# Interface edits in a minibinder against a DUF465 protein

The target was a DUF465 domain-containing protein from Ruegeria, and the sequence used may represent one domain of it. The site was a helical surface where nonpolar side chains lay among polar and charged ones.

Target sequence: MPTTARVKTFSLKTRLAELNIKNREVKKLIADELKRPLPCNISLQQLKRRRLKLKDQMSHYDGLLRTLSAMNPNQPPHPQR

Starting minibinder, 71 residues: SALARLRSRKGGPMLSRLVSLIERMLSRRRPSAVERRETRIAERRLATARSPLEAVSVVMEFFDAPNRAAQ

Backbone model:
Amino acid sequence: MPTTARVKTFSLKTRLAELNIKNREVKKLIADELKRPLPCNISLQQLKRRRLKLKDQMSHYDGLLRTLSAMNPNQPPHPQR
Amino acid sequence: SALARLRSRKGGPMLSRLVSLIERMLSRRRPSAVERRETRIAERRLATARSPLEAVSVVMEFFDAPNRAAQ
Repeated sequence: MPTTARVKTFSLKTRLAELNIKNREVKKLIADELKRPLPCNISLQQLKRRRLKLKDQMSHYDGLLRTLSAMNPNQPPHPQR
Repeated sequence: SALARLRSRKGGPMLSRLVSLIERMLSRRRPSAVERRETRIAERRLATARSPLEAVSVVMEFFDAPNRAAQ
């Protein structure tokens, strides 16, 4: 069995978990800024851009994780008709 | 280019998916000089990859390259 595939899967899942944490942190920072008496539009724009970049990165790693999973599928025991 | 050749060559559906992931990332309108260099490196490494898992590693490192550059 390819133990290296399991290591790659773990690394990808770890990377996705790290990005999810960062995404939640940025989401909280946006919420906090909106609660301020005078929210800074420049700061909000920067935070929203950072969150979009994080979501884009998560999409890239998720696609790769799906591709790797297809190499070692937990498939149905029958050939797909 | 090199990605199109890899897509149509040996390696079947797995390599095709990996190339598609790179192409999706490259659909950005104005890649930086760093991104262009990393793309050429990834293309060369994919062309010489000896296993599907090596090819996955190449794509993973390609996705990581912008993070290292941003520090």

Every structure and binding outcome described here was computed rather than measured.

In the starting model, binder helix 2 lay against target His60, Gly63, Leu64, Thr67 and Met71. Binder helix 4 shared much of that surface and also reached target Ala5, Lys8, Leu12, Gln57 and Tyr61. Each mutant was made from the best design so far and compared with it.

## 1. Positions 10 and 53

Serine in place of Lys10, with aspartate in place of Leu53, was predicted to weaken binding greatly. Binder Leu53, in helix 4, had rested against target Ala5 and Met71, whereas binder Lys10 had no lasting contact. The mutant could not be placed reliably on the target. A charge on that nonpolar patch was the likelier cause, although the edits were not separated, and neither was kept.

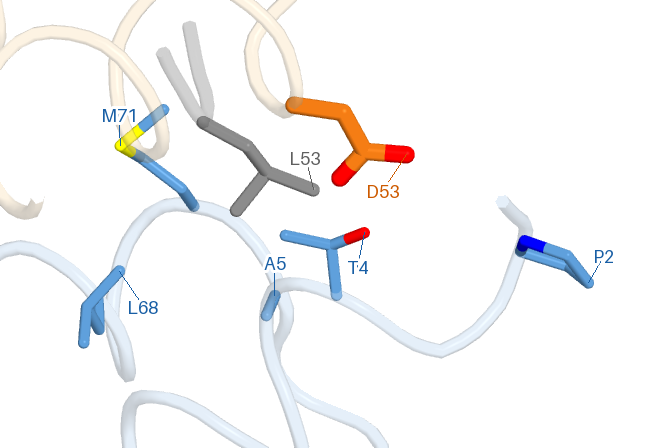
Aspartate in place of binder Leu53 near target Ala5, Leu68 and Met71, with the old side chain in gray, the new one in orange and target residues in blue. Dashes in these pictures mark polar contacts in a single prediction; the discussion ignores those that don't recur across predictions.

## 2. Positions 17 and 18

The mutant with methionine in place of Arg17 and lysine in place of Leu18 was expected to be a much weaker binder and was discarded. Both original helix 2 residues had leaned on target Thr67, and no dependable complex emerged without them. Either edit could have spoiled the fit around this threonine.

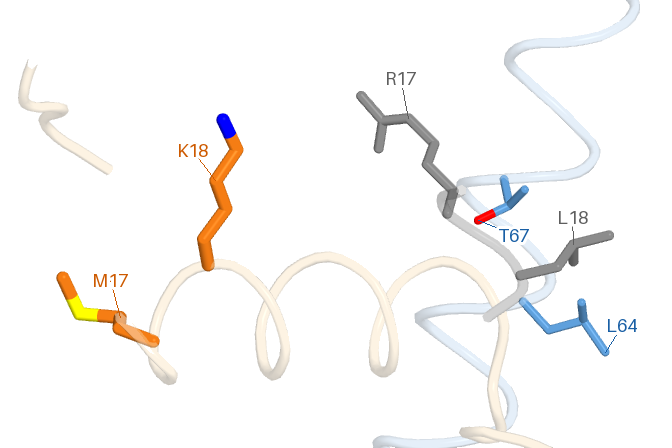
Methionine in place of binder Arg17 and lysine in place of Leu18, overlaid on the earlier design's pose beside target Leu64 and Thr67.

## 3. Position 53

Glutamate in place of Leu53 was predicted to weaken binding sharply, so the starting design stood. This edit alone left the binder without a credible docked position. Target Ala5 and Met71, which the leucine had covered, offered nothing to balance a carboxylate, which probably made it costly to bury.

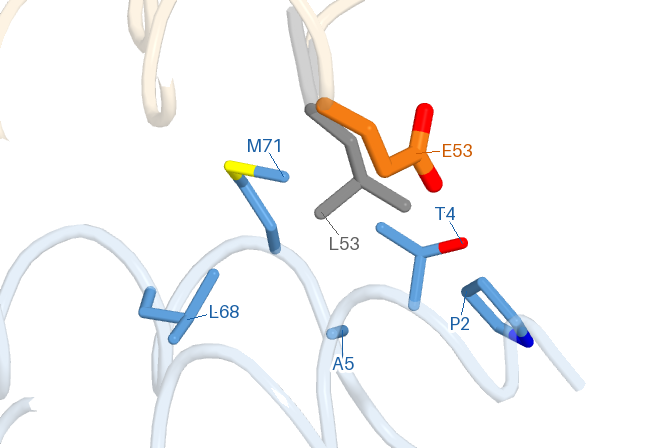
Glutamate in place of binder Leu53, with target Ala5, Leu68 and Met71.

## 4. Positions 45 and 57

Lysine in place of Arg45, with aspartate in place of Ser57, was predicted to strengthen binding. Binder Ser57 had hydrogen-bonded to target Lys8. The aspartate lay against that lysine and formed a salt bridge with it, and binder Leu53 gained contact with it too. Binder position 45, in helix 3, had no persistent contact before or after, making the charge pair the more plausible explanation. Both edits were carried forward.

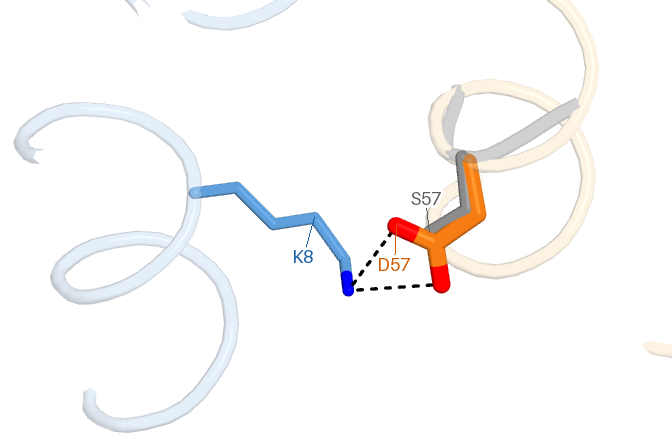
Aspartate in place of binder Ser57, with target Lys8.

## 5. Positions 63 and 66

With tyrosine in place of Phe63 and valine in place of Pro66, the design was expected to be a stronger binder. The tyrosine preserved packing against target His60, Tyr61 and Leu64, though a backbone hydrogen bond to Tyr61 disappeared. Binder Asn67 gained a hydrogen bond to target Tyr61 and packing against target Gln57. Binder position 66 had no stable contact in either form, but removing proline may have steadied helix 4. Neither edit could be credited alone, and both were kept.

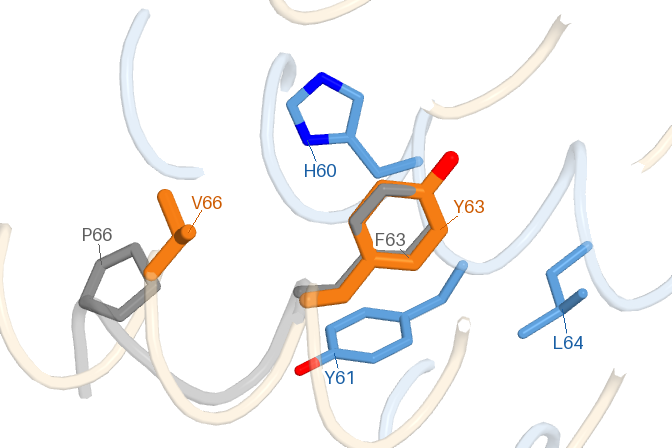
Tyrosine in place of binder Phe63 and valine in place of Pro66, with target His60, Tyr61 and Leu64.

## 6. Positions 25 and 63

Glutamine in place of Met25, with leucine in place of Tyr63, was predicted to weaken binding. The glutamine, in helix 2, stayed against target His60 and added a hydrogen bond to it, while binder Arg24 gained one to target Ser59. The leucine touched target His60 and Tyr61 but missed Leu64. Loss of the ring may have outweighed the new polar contacts, and both edits were dropped.

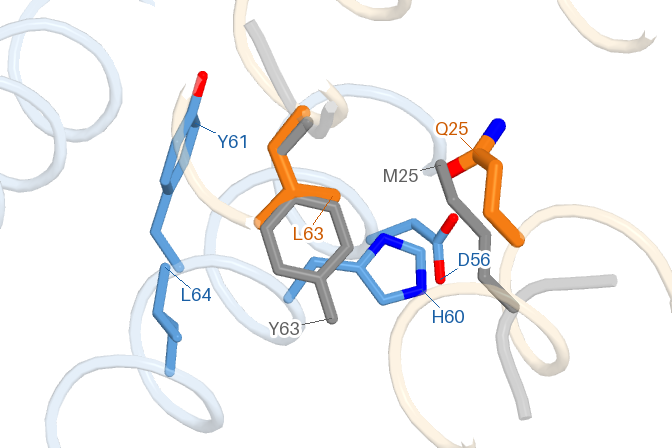
Glutamine in place of binder Met25 and leucine in place of Tyr63, with target Asp56, His60, Tyr61 and Leu64.

## 7. Positions 53 and 60

The mutant carrying glutamine in place of Leu53 and tyrosine in place of Met60 was expected to be a far weaker binder and was set aside. The glutamine retained target Ala5 but lost Lys8 and Met71. The tyrosine, also in helix 4, kept the methionine's contacts with target Lys8, Leu12 and Leu64 while exchanging Arg15 for Tyr61. Binder Val56 also parted from target Lys8. Poorer nonpolar coverage, a rigid ring replacing a flexible chain, or both could have been responsible.

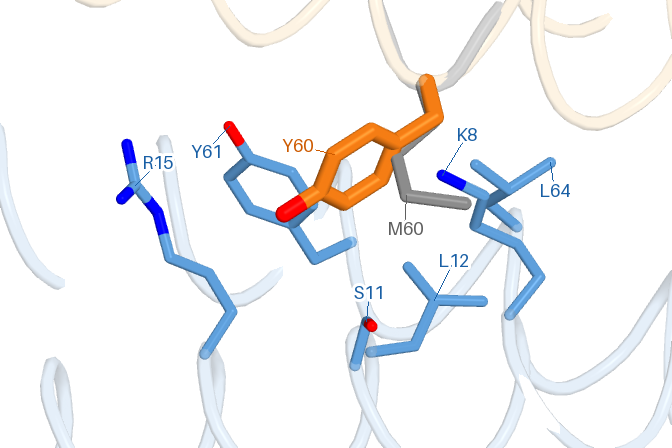
Tyrosine in place of binder Met60, with target Lys8, Leu12, Arg15, Tyr61 and Leu64.

## 8. Positions 21 and 67

Isoleucine in place of Leu21, with tyrosine in place of Asn67, was predicted to weaken binding greatly. Binder Leu21 had sat over target Gly63 and Leu64, but isoleucine, which branches closer to the backbone, held no consistent contact. The tyrosine stayed against target Gln57 and hydrogen-bonded to target Asp56 and His60 instead of Tyr61. The lost helix 2 packing was a plausible cause, though the tyrosine may have contributed. Neither edit was retained.

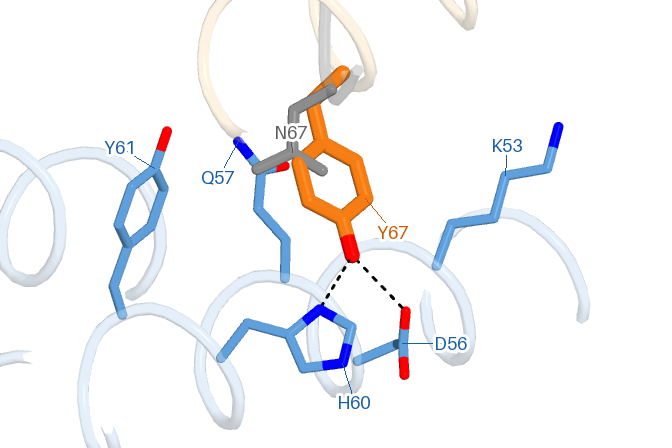
Tyrosine in place of binder Asn67, with target Asp56, Gln57, His60 and Tyr61.

## 9. Positions 53 and 63

Combining glutamate in place of Leu53 with leucine in place of Tyr63 was predicted to weaken binding, and the pair was not kept. The glutamate held on to target Met71 but lost Ala5 and Lys8. The new leucine reached the same target residues as the tyrosine. Reduced coverage at binder position 53 was thus the visible defect, although the smaller side chain at 63 may also have mattered.

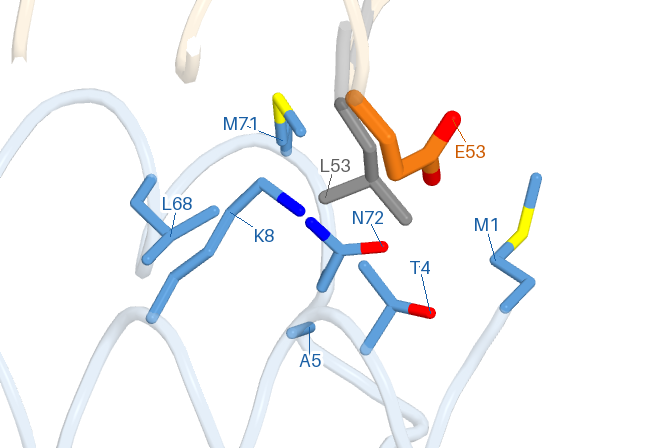
Glutamate in place of binder Leu53, with target Ala5, Lys8, Leu68 and Met71.

## 10. Positions 63 and 67

With phenylalanine in place of Tyr63 and aspartate in place of Asn67, the mutant was expected to be a weaker binder and was dropped. The phenylalanine kept the tyrosine's packing partners. The aspartate touched and hydrogen-bonded to target Gln57 and Tyr61 and formed a salt bridge with target Arg15. Binder Met60 lost contact with that arginine, while binder Arg28 gained packing against target Asp56. The added contacts did not explain the result, though stripping water from the carboxylate may have cost more than they returned.

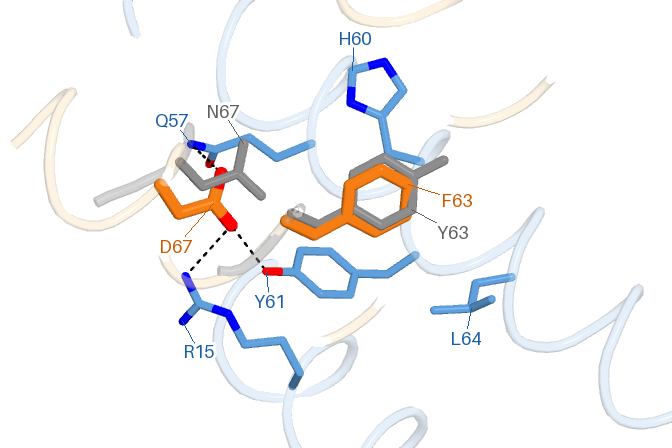
Phenylalanine in place of binder Tyr63 and aspartate in place of Asn67, with target Arg15, Gln57, His60, Tyr61 and Leu64.

## 11. Positions 18 and 53

Lysine in place of Leu18, with arginine in place of Leu53, was predicted to weaken binding severely. The first leucine had touched target Thr67, and the second target Ala5, Lys8 and Met71. No trustworthy bound arrangement was found for the mutant. Charges probably suited these packing positions poorly, and target Lys8 may also have repelled the arginine. The best design so far was unchanged.

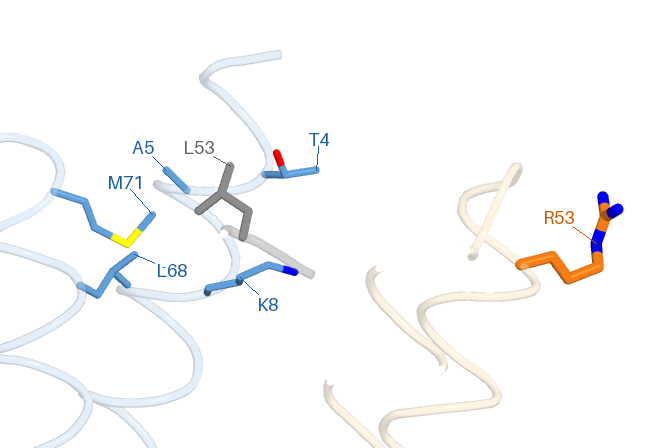
Arginine in place of binder Leu53, overlaid on the earlier design's pose beside target Ala5, Lys8, Leu68 and Met71.

## 12. Positions 53 and 65

The mutant with aspartate in place of Leu53 and glycine in place of Ala65 was expected to be a weaker binder and was not pursued. The short aspartate lost target Ala5 and only grazed Lys8 and Met71, although binder Val56 now reached that methionine. Binder position 65 had no regular contact before or after. Thinner packing was the likely problem, and glycine may also have loosened helix 4.

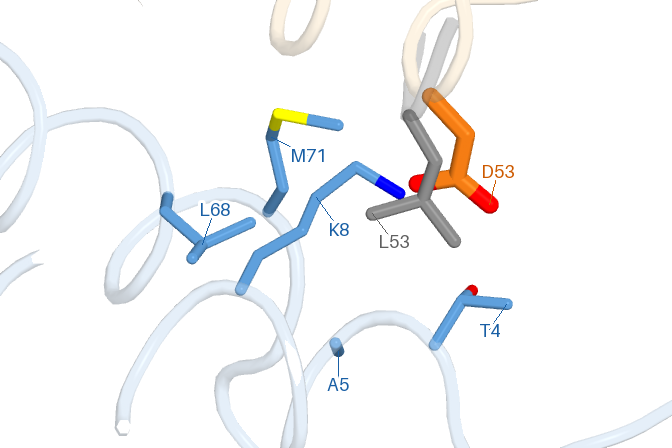
Aspartate in place of binder Leu53, with target Ala5, Lys8, Leu68 and Met71.

## 13. Positions 53 and 63

Glutamine in place of Leu53, with leucine in place of Tyr63, was predicted to weaken binding. The glutamine kept only target Met71, which binder Val56 also came to touch, while the new leucine retained target His60, Tyr61 and Leu64. The result suggested that even an uncharged polar residue was a poor substitute at binder position 53, though the second edit prevented a firm conclusion. Both were discarded.

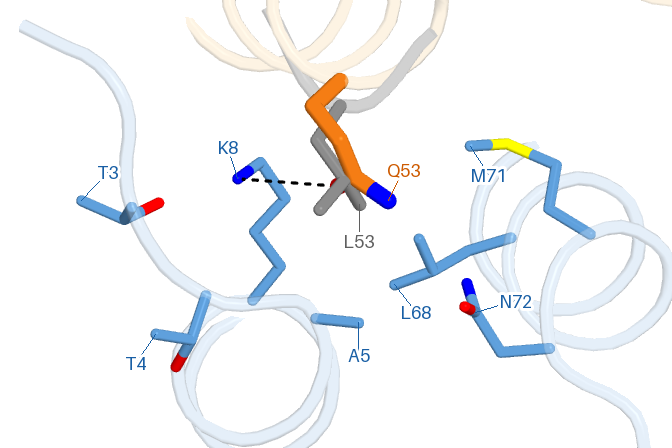
Glutamine in place of binder Leu53, with target Ala5, Lys8, Leu68 and Met71.

## 14. Position 67

Phenylalanine in place of Asn67 was predicted to strengthen binding and was carried forward. The asparagine, near the end of helix 4, had touched target Gln57 and hydrogen-bonded to target Tyr61. The ring gave up that bond and lay against target Gln57, His60 and Tyr61. The gain belonged to this edit alone, suggesting that broad packing was worth more here than the hydrogen bond.

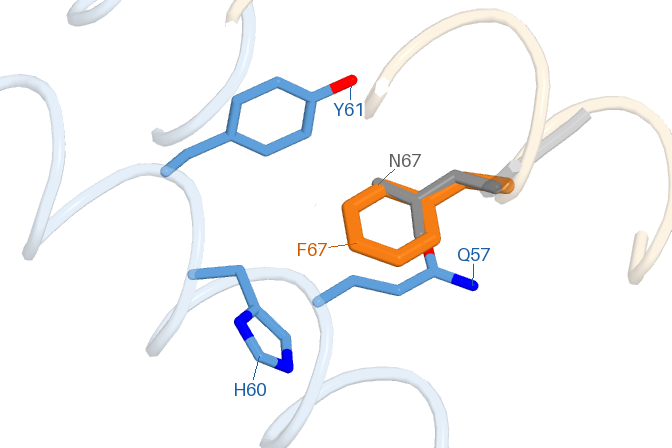
Phenylalanine in place of binder Asn67, with target Gln57, His60 and Tyr61.

## 15. Position 67

With glutamate in place of Phe67, the design was expected to be a much weaker binder, so the phenylalanine stayed. The glutamate kept target Gln57 and Tyr61, hydrogen-bonded to the latter and formed a salt bridge with target Arg15, but lost target His60. Meanwhile, the arginine lost its packing with binder Met60 and its salt bridge with binder Asp64. The new charge pair appeared to displace existing interactions while sacrificing the ring's coverage.

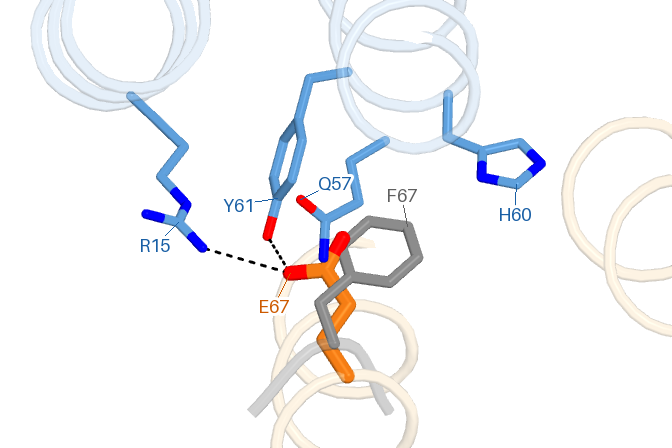
Glutamate in place of binder Phe67, with target Arg15, Gln57, His60 and Tyr61.

## 16. Positions 24 and 63

Glutamate in place of Arg24, with leucine in place of Tyr63, was predicted to weaken binding. Binder Arg24, in helix 2, had hydrogen-bonded to target Ser59, whereas the glutamate merely brushed target His60. The leucine kept target His60 and Tyr61 but lost Leu64. Either loss could have mattered, and neither edit was kept.

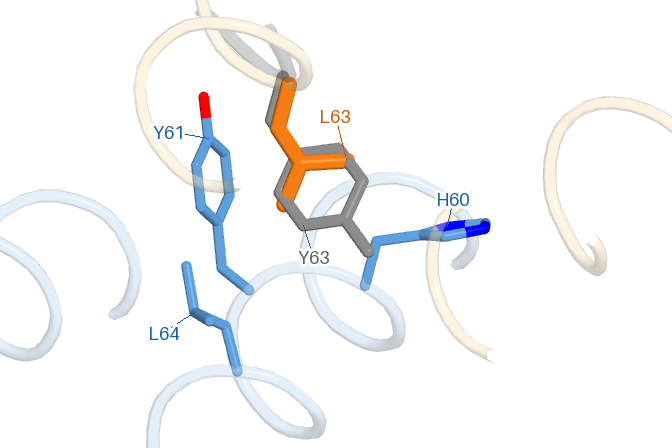
Leucine in place of binder Tyr63, with target His60, Tyr61 and Leu64.

## The final design and the target's preferences

Mutant 14 was the best design overall and was expected to be a much stronger binder than the start. It carried lysine in place of Arg45, aspartate in place of Ser57, tyrosine in place of Phe63, valine in place of Pro66 and phenylalanine in place of Asn67. Its interface was predicted with confidence.

Final sequence: SALARLRSRKGGPMLSRLVSLIERMLSRRRPSAVERRETRIAERKLATARSPLEAVDVVMEFYDAVFRAAQ

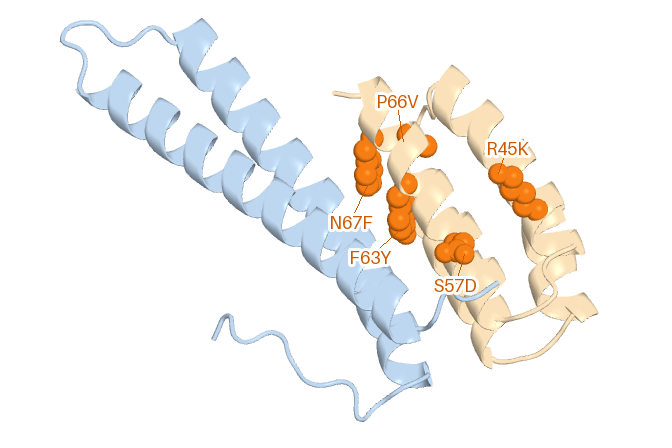
The whole final complex, with the target in pale blue, the binder in pale orange and side chains that differ from the start as orange spheres.

The predictions favored a largely nonpolar face on binder helices 2 and 4. Binder Leu21, Val56, Val59, Met60 and Tyr63 surrounded target Leu64, while binder Met14, Arg17 and Leu18 covered target Thr67. Leucine was preferred at binder position 53, against target Ala5, Lys8 and Met71, and phenylalanine at binder position 67, against target Gln57, His60 and Tyr61. An aromatic ring also appeared preferable at binder position 63, although it was never edited alone. The favored polar contacts paired binder Asp57 with target Lys8, binder Asp64 with target Arg15, and binder Arg24 with target Ser59.

The predictions argued against charged or polar residues at binder position 53 and acidic ones at 67. On the evidence of paired edits only, they also disfavored lysine at binder position 18, isoleucine at 21, tyrosine at 60 and leucine at 63. Overall, they favored adding salt bridges and hydrogen bonds only where the existing packing was preserved.